# Designing a minibinder against a DUF3291 protein

The target was a DUF3291 domain-containing protein from an Acidobacteriota bacterium, and the sequence used may represent just one domain of it. Its site combined a helical surface with a neighboring loop and β-strands. All structures and binding outcomes described here came from computer modelling, and none was measured experimentally.

Target sequence: MPKPNKWKFFKDADEAREYVVLLSYLPLKKFRTIPKFLRATSKIEKQLSESQGLIGYSLHAELLKKKFWTLSVWEDRKSLGAFVSHLPHRQTMIDLAYAMSQTKFTDWAVKGSDVPPDWDGAKRHMASE

Starting binder, 67 residues: SSFREEVEELEARLNQKPGYYGFMAYFALKRFRKGEGGLTDEDREILEQAKKNHPQFAKPLERVLNQ

Predicted complex (target, then binder):
């Protein structure tokens, strides 16, 4: 059973503050697009490491099911929005749209004391939406 | 109440469509539905592109753009 990657922290969360969590669900239609998706993911990880306002993130791949997940925590929605709209993330979402089935995104607020969010809790939160 | 429900359904349907403009439209509609002010010029451009990329949603997107 595949496990999520270790959580990567870029900044400590302040227990008294609220943060924005984004969970992205990215299922691929076909196995043959996985190498292209993973190469794109590597470039996006570089973008994440340079993104202002990122607290941390974790990736999860279910390769045999062609399902990919990203869980990230941000200082605010403005920081999250800047990451989403900047390159290479913006162009990657355009270029790989043909290769994905029904994607899903959900975002919610967490207290700093709950950072990093639990993966199972995050997936349950998305399922309840 | 009917328009707000229509926006909520549109938001959910766009959230399931892969692609940049569907994703960005989802967030723009969520901000609009929650009453965080009117659509910005950037939001309007996003929704216009979403109409082009997802023509099946053009009518409800146009109703939002005309608010």
């Amino acid at each position: 059973m595949p496990k999520p990657n270790k959580w990567k922290f870029f900044k400590d969360a302040d227990e008294a503050r609220e943060y924005v969590v984004l969970l992205s669900y990215l299922p691929l239609k076909k196995f043959r697009t996985i190498p292209k998706f993973l190469r794109a993911t590597s470039k996006i990880e570089k973008q994440l490491s340079e993104s202002q306002g990122l607290i941390g993130y974790s990736l999860h791949a279910e390769l045999l099911k062609k399902k990919f997940w990203t869980l990230s925590v941000w200082e605010d929605r403005k920081s999250l929005g800047a990451f989403v709209s900047h390159l290479p993330h913006r162009q990657t979402m355009i270029d790989l749209a043909y290769a994905m089935s029904q994607t899903k995104f959900t975002d919610w607020a967490v207290k700093g004391s709950d950072v990093p969010p639990d993966w199972d809790g995050a997936k349950r939160h998305m399922a309840s939406e | 109440s009917s328009f707000r429900e229509e926006v909520e359904e549109l938001e959910a349907r766009l959230n399931q469509k892969p692609g940049y403009y569907g994703f960005m439209a989802y967030f723009a509609l969520k901000r609009f539905r929650k009453g965080e002010g009117g659509l910005t010029d950037e939001d309007r451009e996003i929704l216009e592109q979403a109409k082009k990329n997802h023509p099946q949603f053009a009518k409800p997107l146009e109703r939002v753009l005309n608010q």

In the starting model, Asn15 and Gln16 of the binder's first helix lay along target residues Thr103 to Phe105. Pro18, in the following loop, rested against the target's Ala97 and Met100. The binder's second helix placed Tyr20, Phe23 and Met24 around target Val84, while its Phe27 and Lys30 met target Asp107. Each candidate was made from the running best and compared with it.

## The second helix and the end of the first

Relative to the starting design, F27W was predicted to favor complex formation strongly. Phe27, in the second helix, had simply rested against the target's Asp107. Tryptophan reached target Leu80, Gly81 and Val84 and hydrogen-bonded to Asp107. Its larger ring probably covered more of the helical surface while supplying an NH donor that phenylalanine lacks. This candidate became the running best.

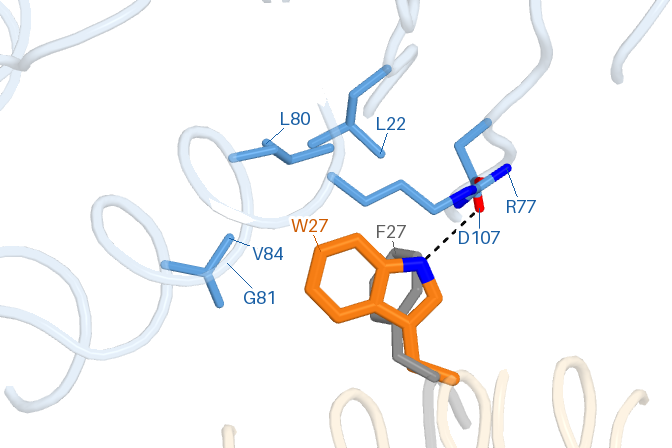
F27W, with the old side chain in gray, the new one in orange and target residues, including Leu80, Gly81, Val84 and Asp107, in blue. In every panel, a dashed line is a polar contact in that particular model; the text goes by what most predictions agree on, which may be fewer bonds.

The candidate carrying Y20P, F23R and K30T was compared next, and its predicted binding was judged far worse. Tyr20 had spanned the target's Val84, Ser85, Arg90, Met93 and Ile94, Phe23 had nestled against Val84, Met93 and Phe105, and Lys30 had formed a salt bridge with Asp107. The model could no longer place the binder reliably. Losing aromatic surface and a charge pair together was a plausible cause, and the changes were discarded.

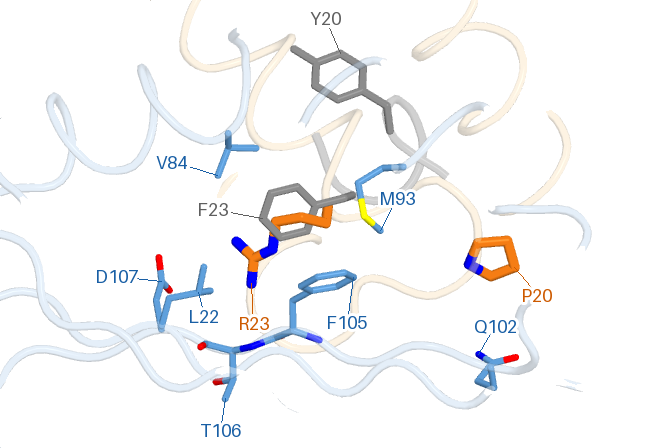
F23R and Y20P near target Val84, Met93 and Phe105.

Once N15Y, Q16D and K17S were in the sequence, computed affinity was much lower. Asn15 had hydrogen-bonded to the backbone of target Phe105, and Gln16 had paired backbones with Thr103, which the loop residue Lys17 only grazed. No dependable binding arrangement emerged. Tyrosine may have been unable to reproduce the short reach of the asparagine amide, but its effect could not be separated from the others. None was kept.

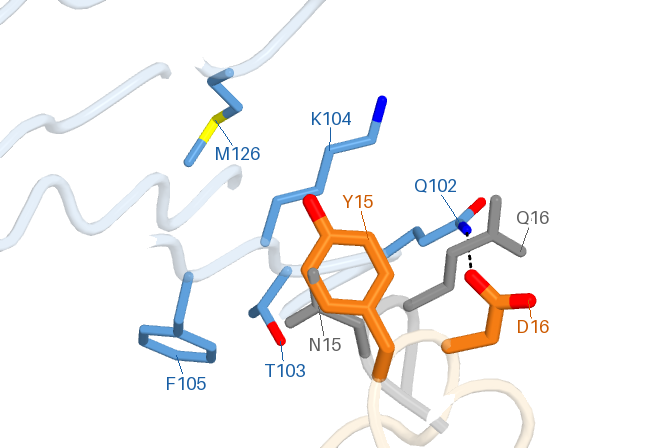
N15Y and Q16D beside target Gln102, Thr103, Lys104 and Phe105.

What Q16F and F23H produced was far weaker predicted binding. Gln16 had lain against the target's Gln102, and Phe23 against its hydrophobic Val84, Met93 and Phe105. With the binder's position now uncertain, either a bulky ring at the helix end or a more polar ring in that hydrophobic patch could have been responsible. The running best stood.

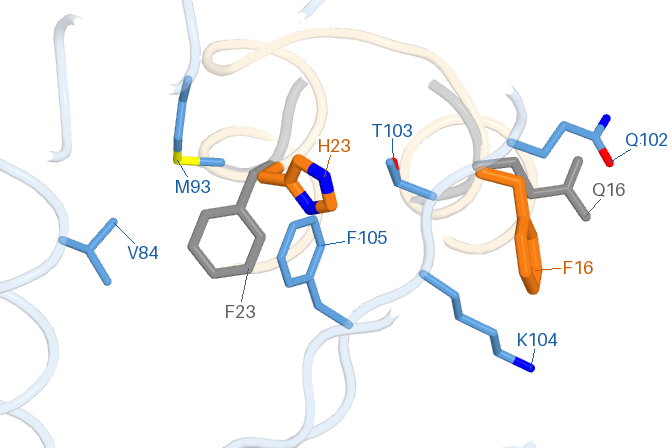
F23H and Q16F, laid onto the earlier design's pose, with target Val84, Met93, Gln102 and Phe105.

Incorporating Y20K and Y26R left modelled affinity about the same, although the binder shifted on the target. Lys20 retained only Ile94 from the broad patch that tyrosine had covered. Tyr26, also in the second helix, had hydrogen-bonded to the backbone of target Phe105, whereas Arg26 leaned on that residue and bonded to Thr103. The binder's Asn15 lost its hold on the strand, but its Tyr21 gained target Ile94 and its Phe23 gained target Leu26 and Thr103. Gains apparently balanced losses, and the changes were not adopted.

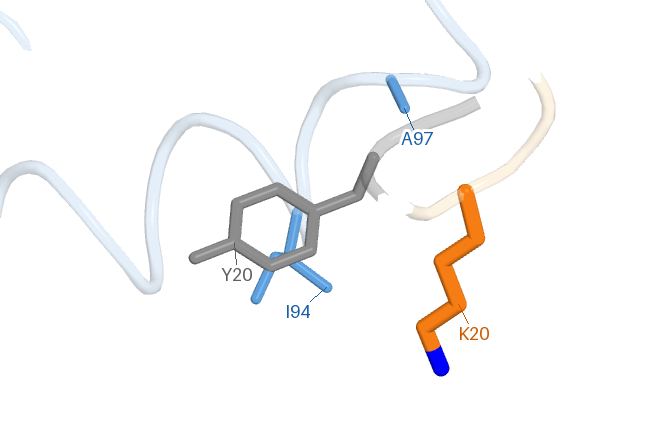
Y20K near target Ile94 and Ala97, with the old binder laid onto the new pose.

## The loop between the helices

Against the running best, P18H appeared in the predictions to disfavor complex formation strongly. Histidine kept proline's contacts with target Ala97 and Met100 and added Thr103, including a hydrogen bond from its own backbone. Elsewhere, the binder's Gln16 lost its backbone pairing with Thr103, Trp27 traded target Val84 for Arg77, and Arg31 came near that same positively charged residue. A polar ring may have suited this largely nonpolar spot poorly, and the change was dropped.

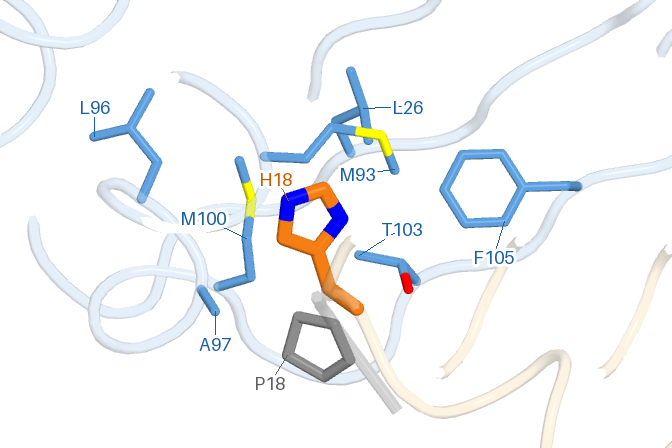
P18H among target Met93, Ala97, Met100 and Thr103.

The G19M candidate was judged far worse in predicted binding. Gly19 had only brushed the target's Met93 and Ala97, yet replacing it left no trustworthy model of the complex. There may have been no room for a side chain, or the loop may have needed a backbone shape that glycine adopts easily. Glycine stayed.

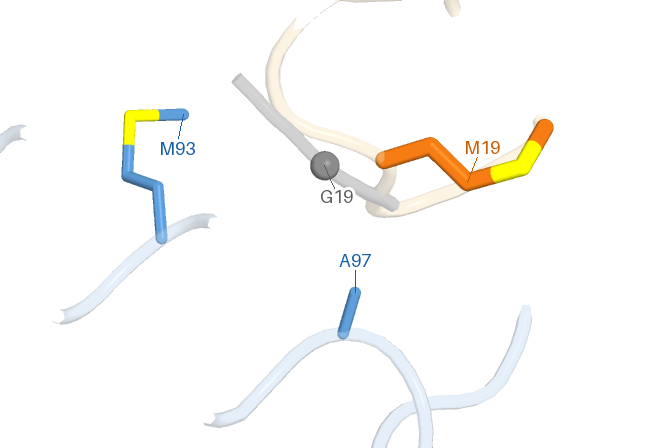
G19M, laid onto the earlier design's pose, beside target Met93 and Ala97.

With P18G in the sequence, expected affinity was much lower. The proline ring that had met target Ala97 and Met100 was gone, and the binder could not be positioned with confidence. Glycine offered no side chain to that surface and probably loosened the loop as well, so proline remained.

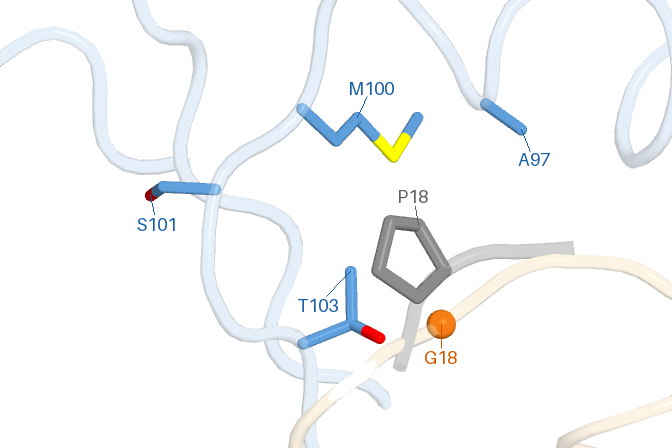
P18G, laid onto the earlier design's pose, near target Ala97 and Met100.

## Along the target's strand

Together, N15D and K30F produced far weaker modelled binding. Asn15 had bonded to the backbone of target Phe105, and Lys30 to both the backbone and the carboxylate of Asp107. Aspartate resembles asparagine in size but lacks its amide donor, while phenylalanine cannot form a salt bridge. Either loss might explain why no reliable complex was obtained, and neither change was retained.

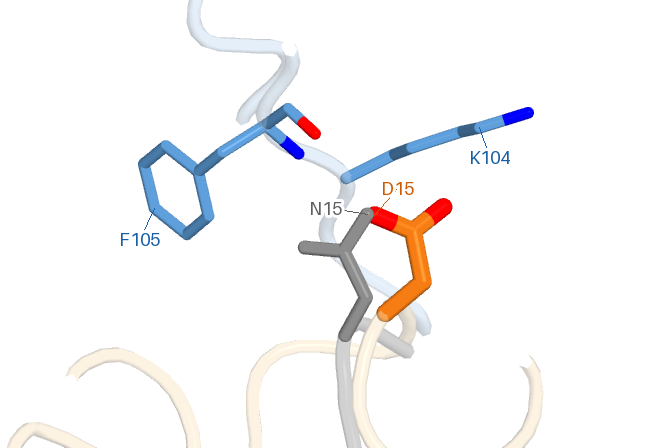
N15D, laid onto the earlier design's pose, beside target Lys104 and Phe105.

Incorporating N15L, Q16S and Y26N sharply reduced predicted affinity. Asn15 and Tyr26 had both hydrogen-bonded to the backbone of target Phe105, with Gln16 lying against Gln102. Leucine has no polar side-chain group, and the other replacements were shorter than the originals. The binder's placement became uncertain, perhaps because its attachment along the strand had been thinned in several places. The candidate was set aside.

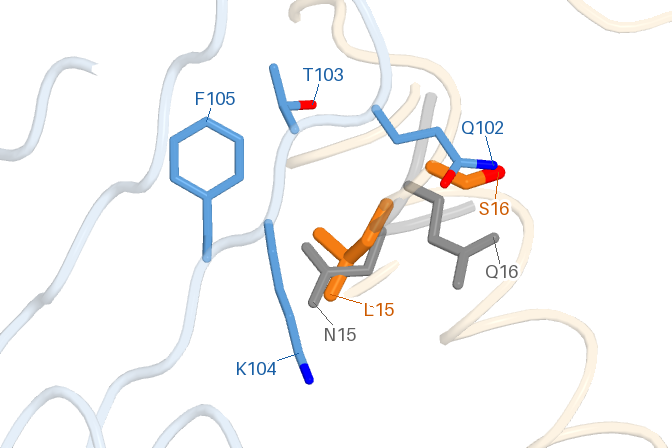
N15L and Q16S, laid onto the earlier design's pose, along target Gln102 to Phe105.

Compared with the running best, Y20R, F23R and Y26H seemed, by prediction, to disfavor the complex heavily. Arginines replaced the rings that had shared target Val84 and Met93, and histidine replaced the tyrosine bonded to Phe105. The model settled on no credible arrangement. Since a positive residue at position 20 had been tolerated in an earlier combination, charge at position 23 was a reasonable suspect, though unproven. The changes were rejected.

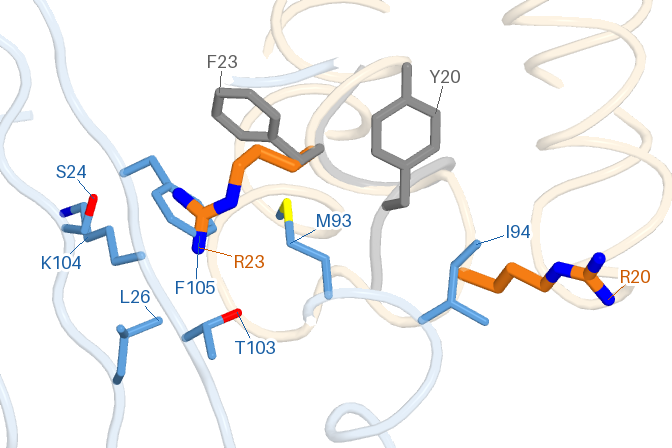
Y20R and F23R, laid onto the earlier design's pose, near target Met93, Ile94 and Phe105.

The candidate combining P18G and K30T was rated far worse for computed binding. It gave up both the proline against target Ala97 and Met100 and the lysine paired with Asp107, and could not be docked convincingly. P18G had done as much by itself, so the result revealed little about Thr30. The running best was unchanged.

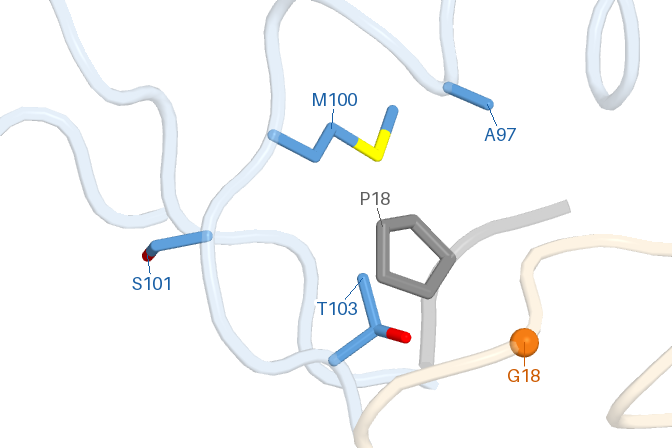
P18G, laid onto the earlier design's pose, with target Ala97, Met100 and Thr103.

Once Q16N and K17Q were introduced, predicted affinity was higher. Asn16 preserved the contact with target Gln102 and the backbone pairing with Thr103, and its side chain added a hydrogen bond to the Thr103 backbone. Gln17, like lysine, only skimmed Thr103, while the binder's Tyr26 now also rested against Phe105. The shorter amide at position 16 was the likelier contributor, but it was not tested alone. Both changes entered the running best.

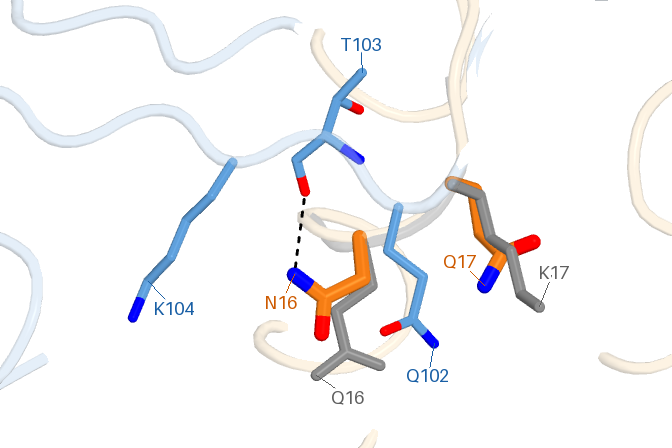
Q16N and K17Q beside target Gln102, Thr103 and Lys104.

What N15F produced was much weaker predicted binding. Asn15 had fitted against target Lys104 and Phe105 while hydrogen-bonding to the latter's backbone. Phenylalanine added bulk and removed the amide, leaving the complex without a dependable model. This single change suggested that the strand needed a compact polar partner here, consistent with the earlier tyrosine, aspartate and leucine candidates. Asn15 was kept.

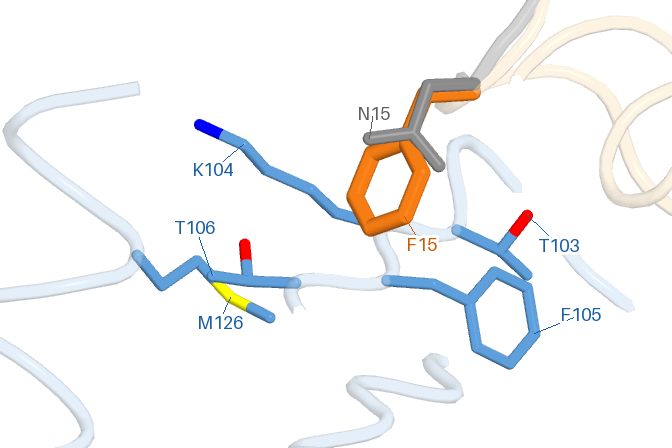
N15F, laid onto the earlier design's pose, against target Lys104 and Phe105.

## Across the loop and second helix

Incorporating P18L greatly reduced computed affinity. Leucine extended beyond proline's Ala97 and Met100 to the target's Met93, Leu96 and Phe105, and its backbone bonded to Thr103. New hydrogen bonds appeared elsewhere too, although the binder's Tyr26 lost its packing with Phe105 and Trp27 lost Val84. The contacts did not readily explain so large a setback, and the change was not taken forward.

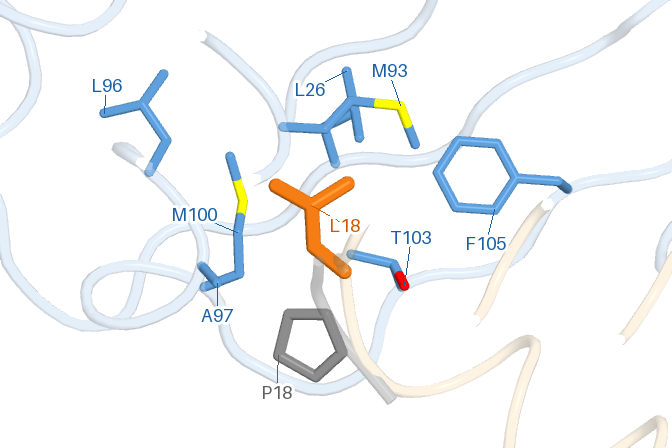
P18L among target Met93, Leu96, Ala97, Met100 and Phe105.

Relative to the running best, N15F, Y20F and W27F were predicted to disfavor complex formation strongly. They removed the amide bonded to target Phe105, the hydroxyl of the ring lying across Val84 to Ile94, and the indole bonded to Asp107. No reliable placement was found. N15F alone had been enough for that, so the role of the Tyr20 hydroxyl remained open. All three were discarded.

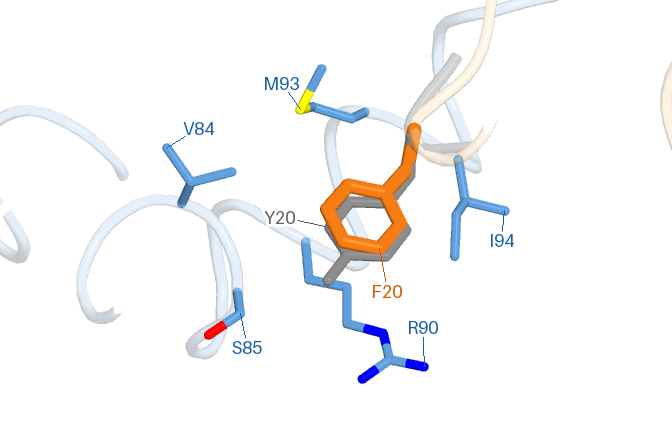
Y20F, laid onto the earlier design's pose, near target Val84, Ser85, Arg90, Met93 and Ile94.

The K30R and Q49E candidate was judged roughly equivalent in predicted binding. Arg30 kept lysine's bonds to target Asp107 and added a salt bridge with Glu129, but approached the like-charged Arg77. The binder's Trp27 gained contact with Arg77 while losing Gly81, Val84 and its hydrogen bond to Asp107. Position 49, in the third helix, had no lasting target contact with either residue. The exchanges apparently cancelled, and the running best stood.

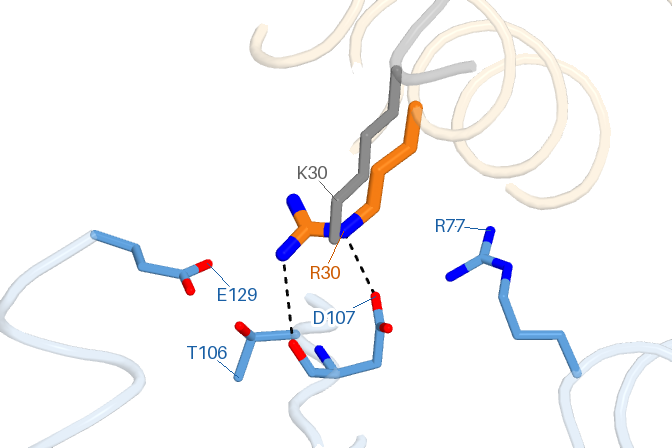
K30R among target Arg77, Asp107 and Glu129.

With Y26F and K30M in place, modelled affinity was far lower. These changes roughly preserved shape but removed the hydroxyl bonded to target Phe105 and the charge paired with Asp107. The binder's position became unreliable. Loss of the salt bridge would fit the other candidates lacking a positive residue at position 30, though all carried additional changes. Neither change was kept.

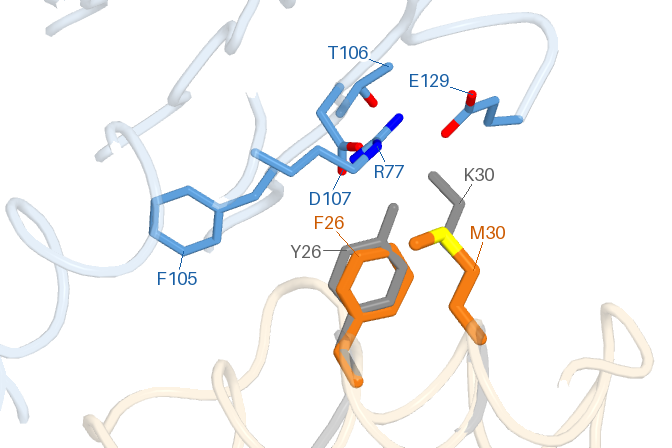
Y26F and K30M, laid onto the earlier design's pose, near target Phe105 and Asp107.

What P18M, G22A and Y26H produced was tighter predicted binding. Met18 retained target Ala97 and Met100 and also reached target Leu26, Met93 and Thr103. Ala22, like glycine, made no persistent target contact, but may have steadied the second helix. His26 gave up tyrosine's hydrogen bond and only grazed Phe105. The binder's Asn15 and Asn16 gained backbone bonds to Thr103, and Tyr20 bonded to Ser85, while Tyr20 lost Met93 and Trp27 lost Val84.

Flexible, unbranched methionine may have fitted where leucine and histidine did not. However, P18L had gained those same hydrogen bonds, and none of these three changes was isolated. All were carried forward.

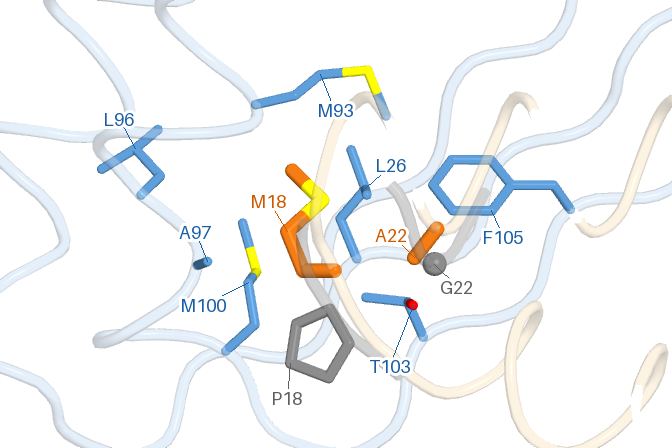
P18M and G22A, with target Leu26, Met93, Ala97, Met100 and Thr103.

## The interface as a whole

That last candidate was the best overall, carrying Q16N, K17Q, P18M, G22A, Y26H and F27W. Its interface was modelled with confidence, and its predicted binding was far better than that of the starting design.

Final binder: SSFREEVEELEARLNNQMGYYAFMAHWALKRFRKGEGGLTDEDREILEQAKKNHPQFAKPLERVLNQ

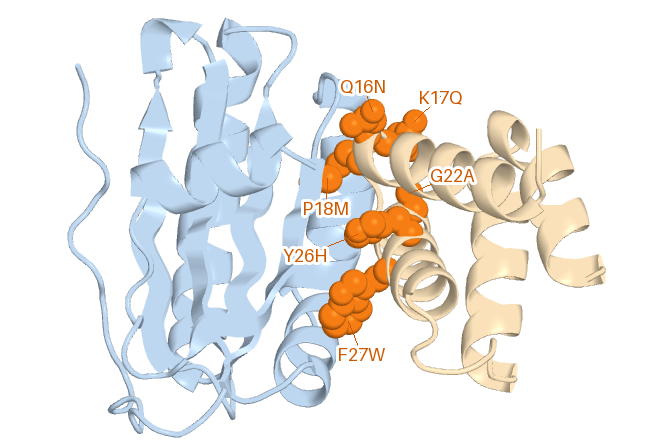
The final complex, with the target in pale blue, the binder in pale orange and the side chains that differ from the start as orange spheres.

The predictions favored small amides at binder positions 15 and 16, hydrogen-bonding to the target backbone at Phe105 and Thr103. At the other end of the site, they favored tryptophan at 27, covering Leu80 and Gly81 while bonding to Asp107, and a positive side chain at 30 to pair with that aspartate. Between these, the preferred design presented Phe23 to Val84, Met93 and Phe105, laid Tyr20 across the helical surface and bonded Tyr21 to Arg90. Positions 20 and 26 tolerated some replacements in combination.

In the loop, the models favored glycine at 19 and either proline at 18 or methionine accompanied by Ala22 and His26. They argued against glycine, histidine or leucine at 18, methionine at 19 and a bulky ring at 15. Less directly, they discouraged polar residues at 23 and loss of the charge at 30.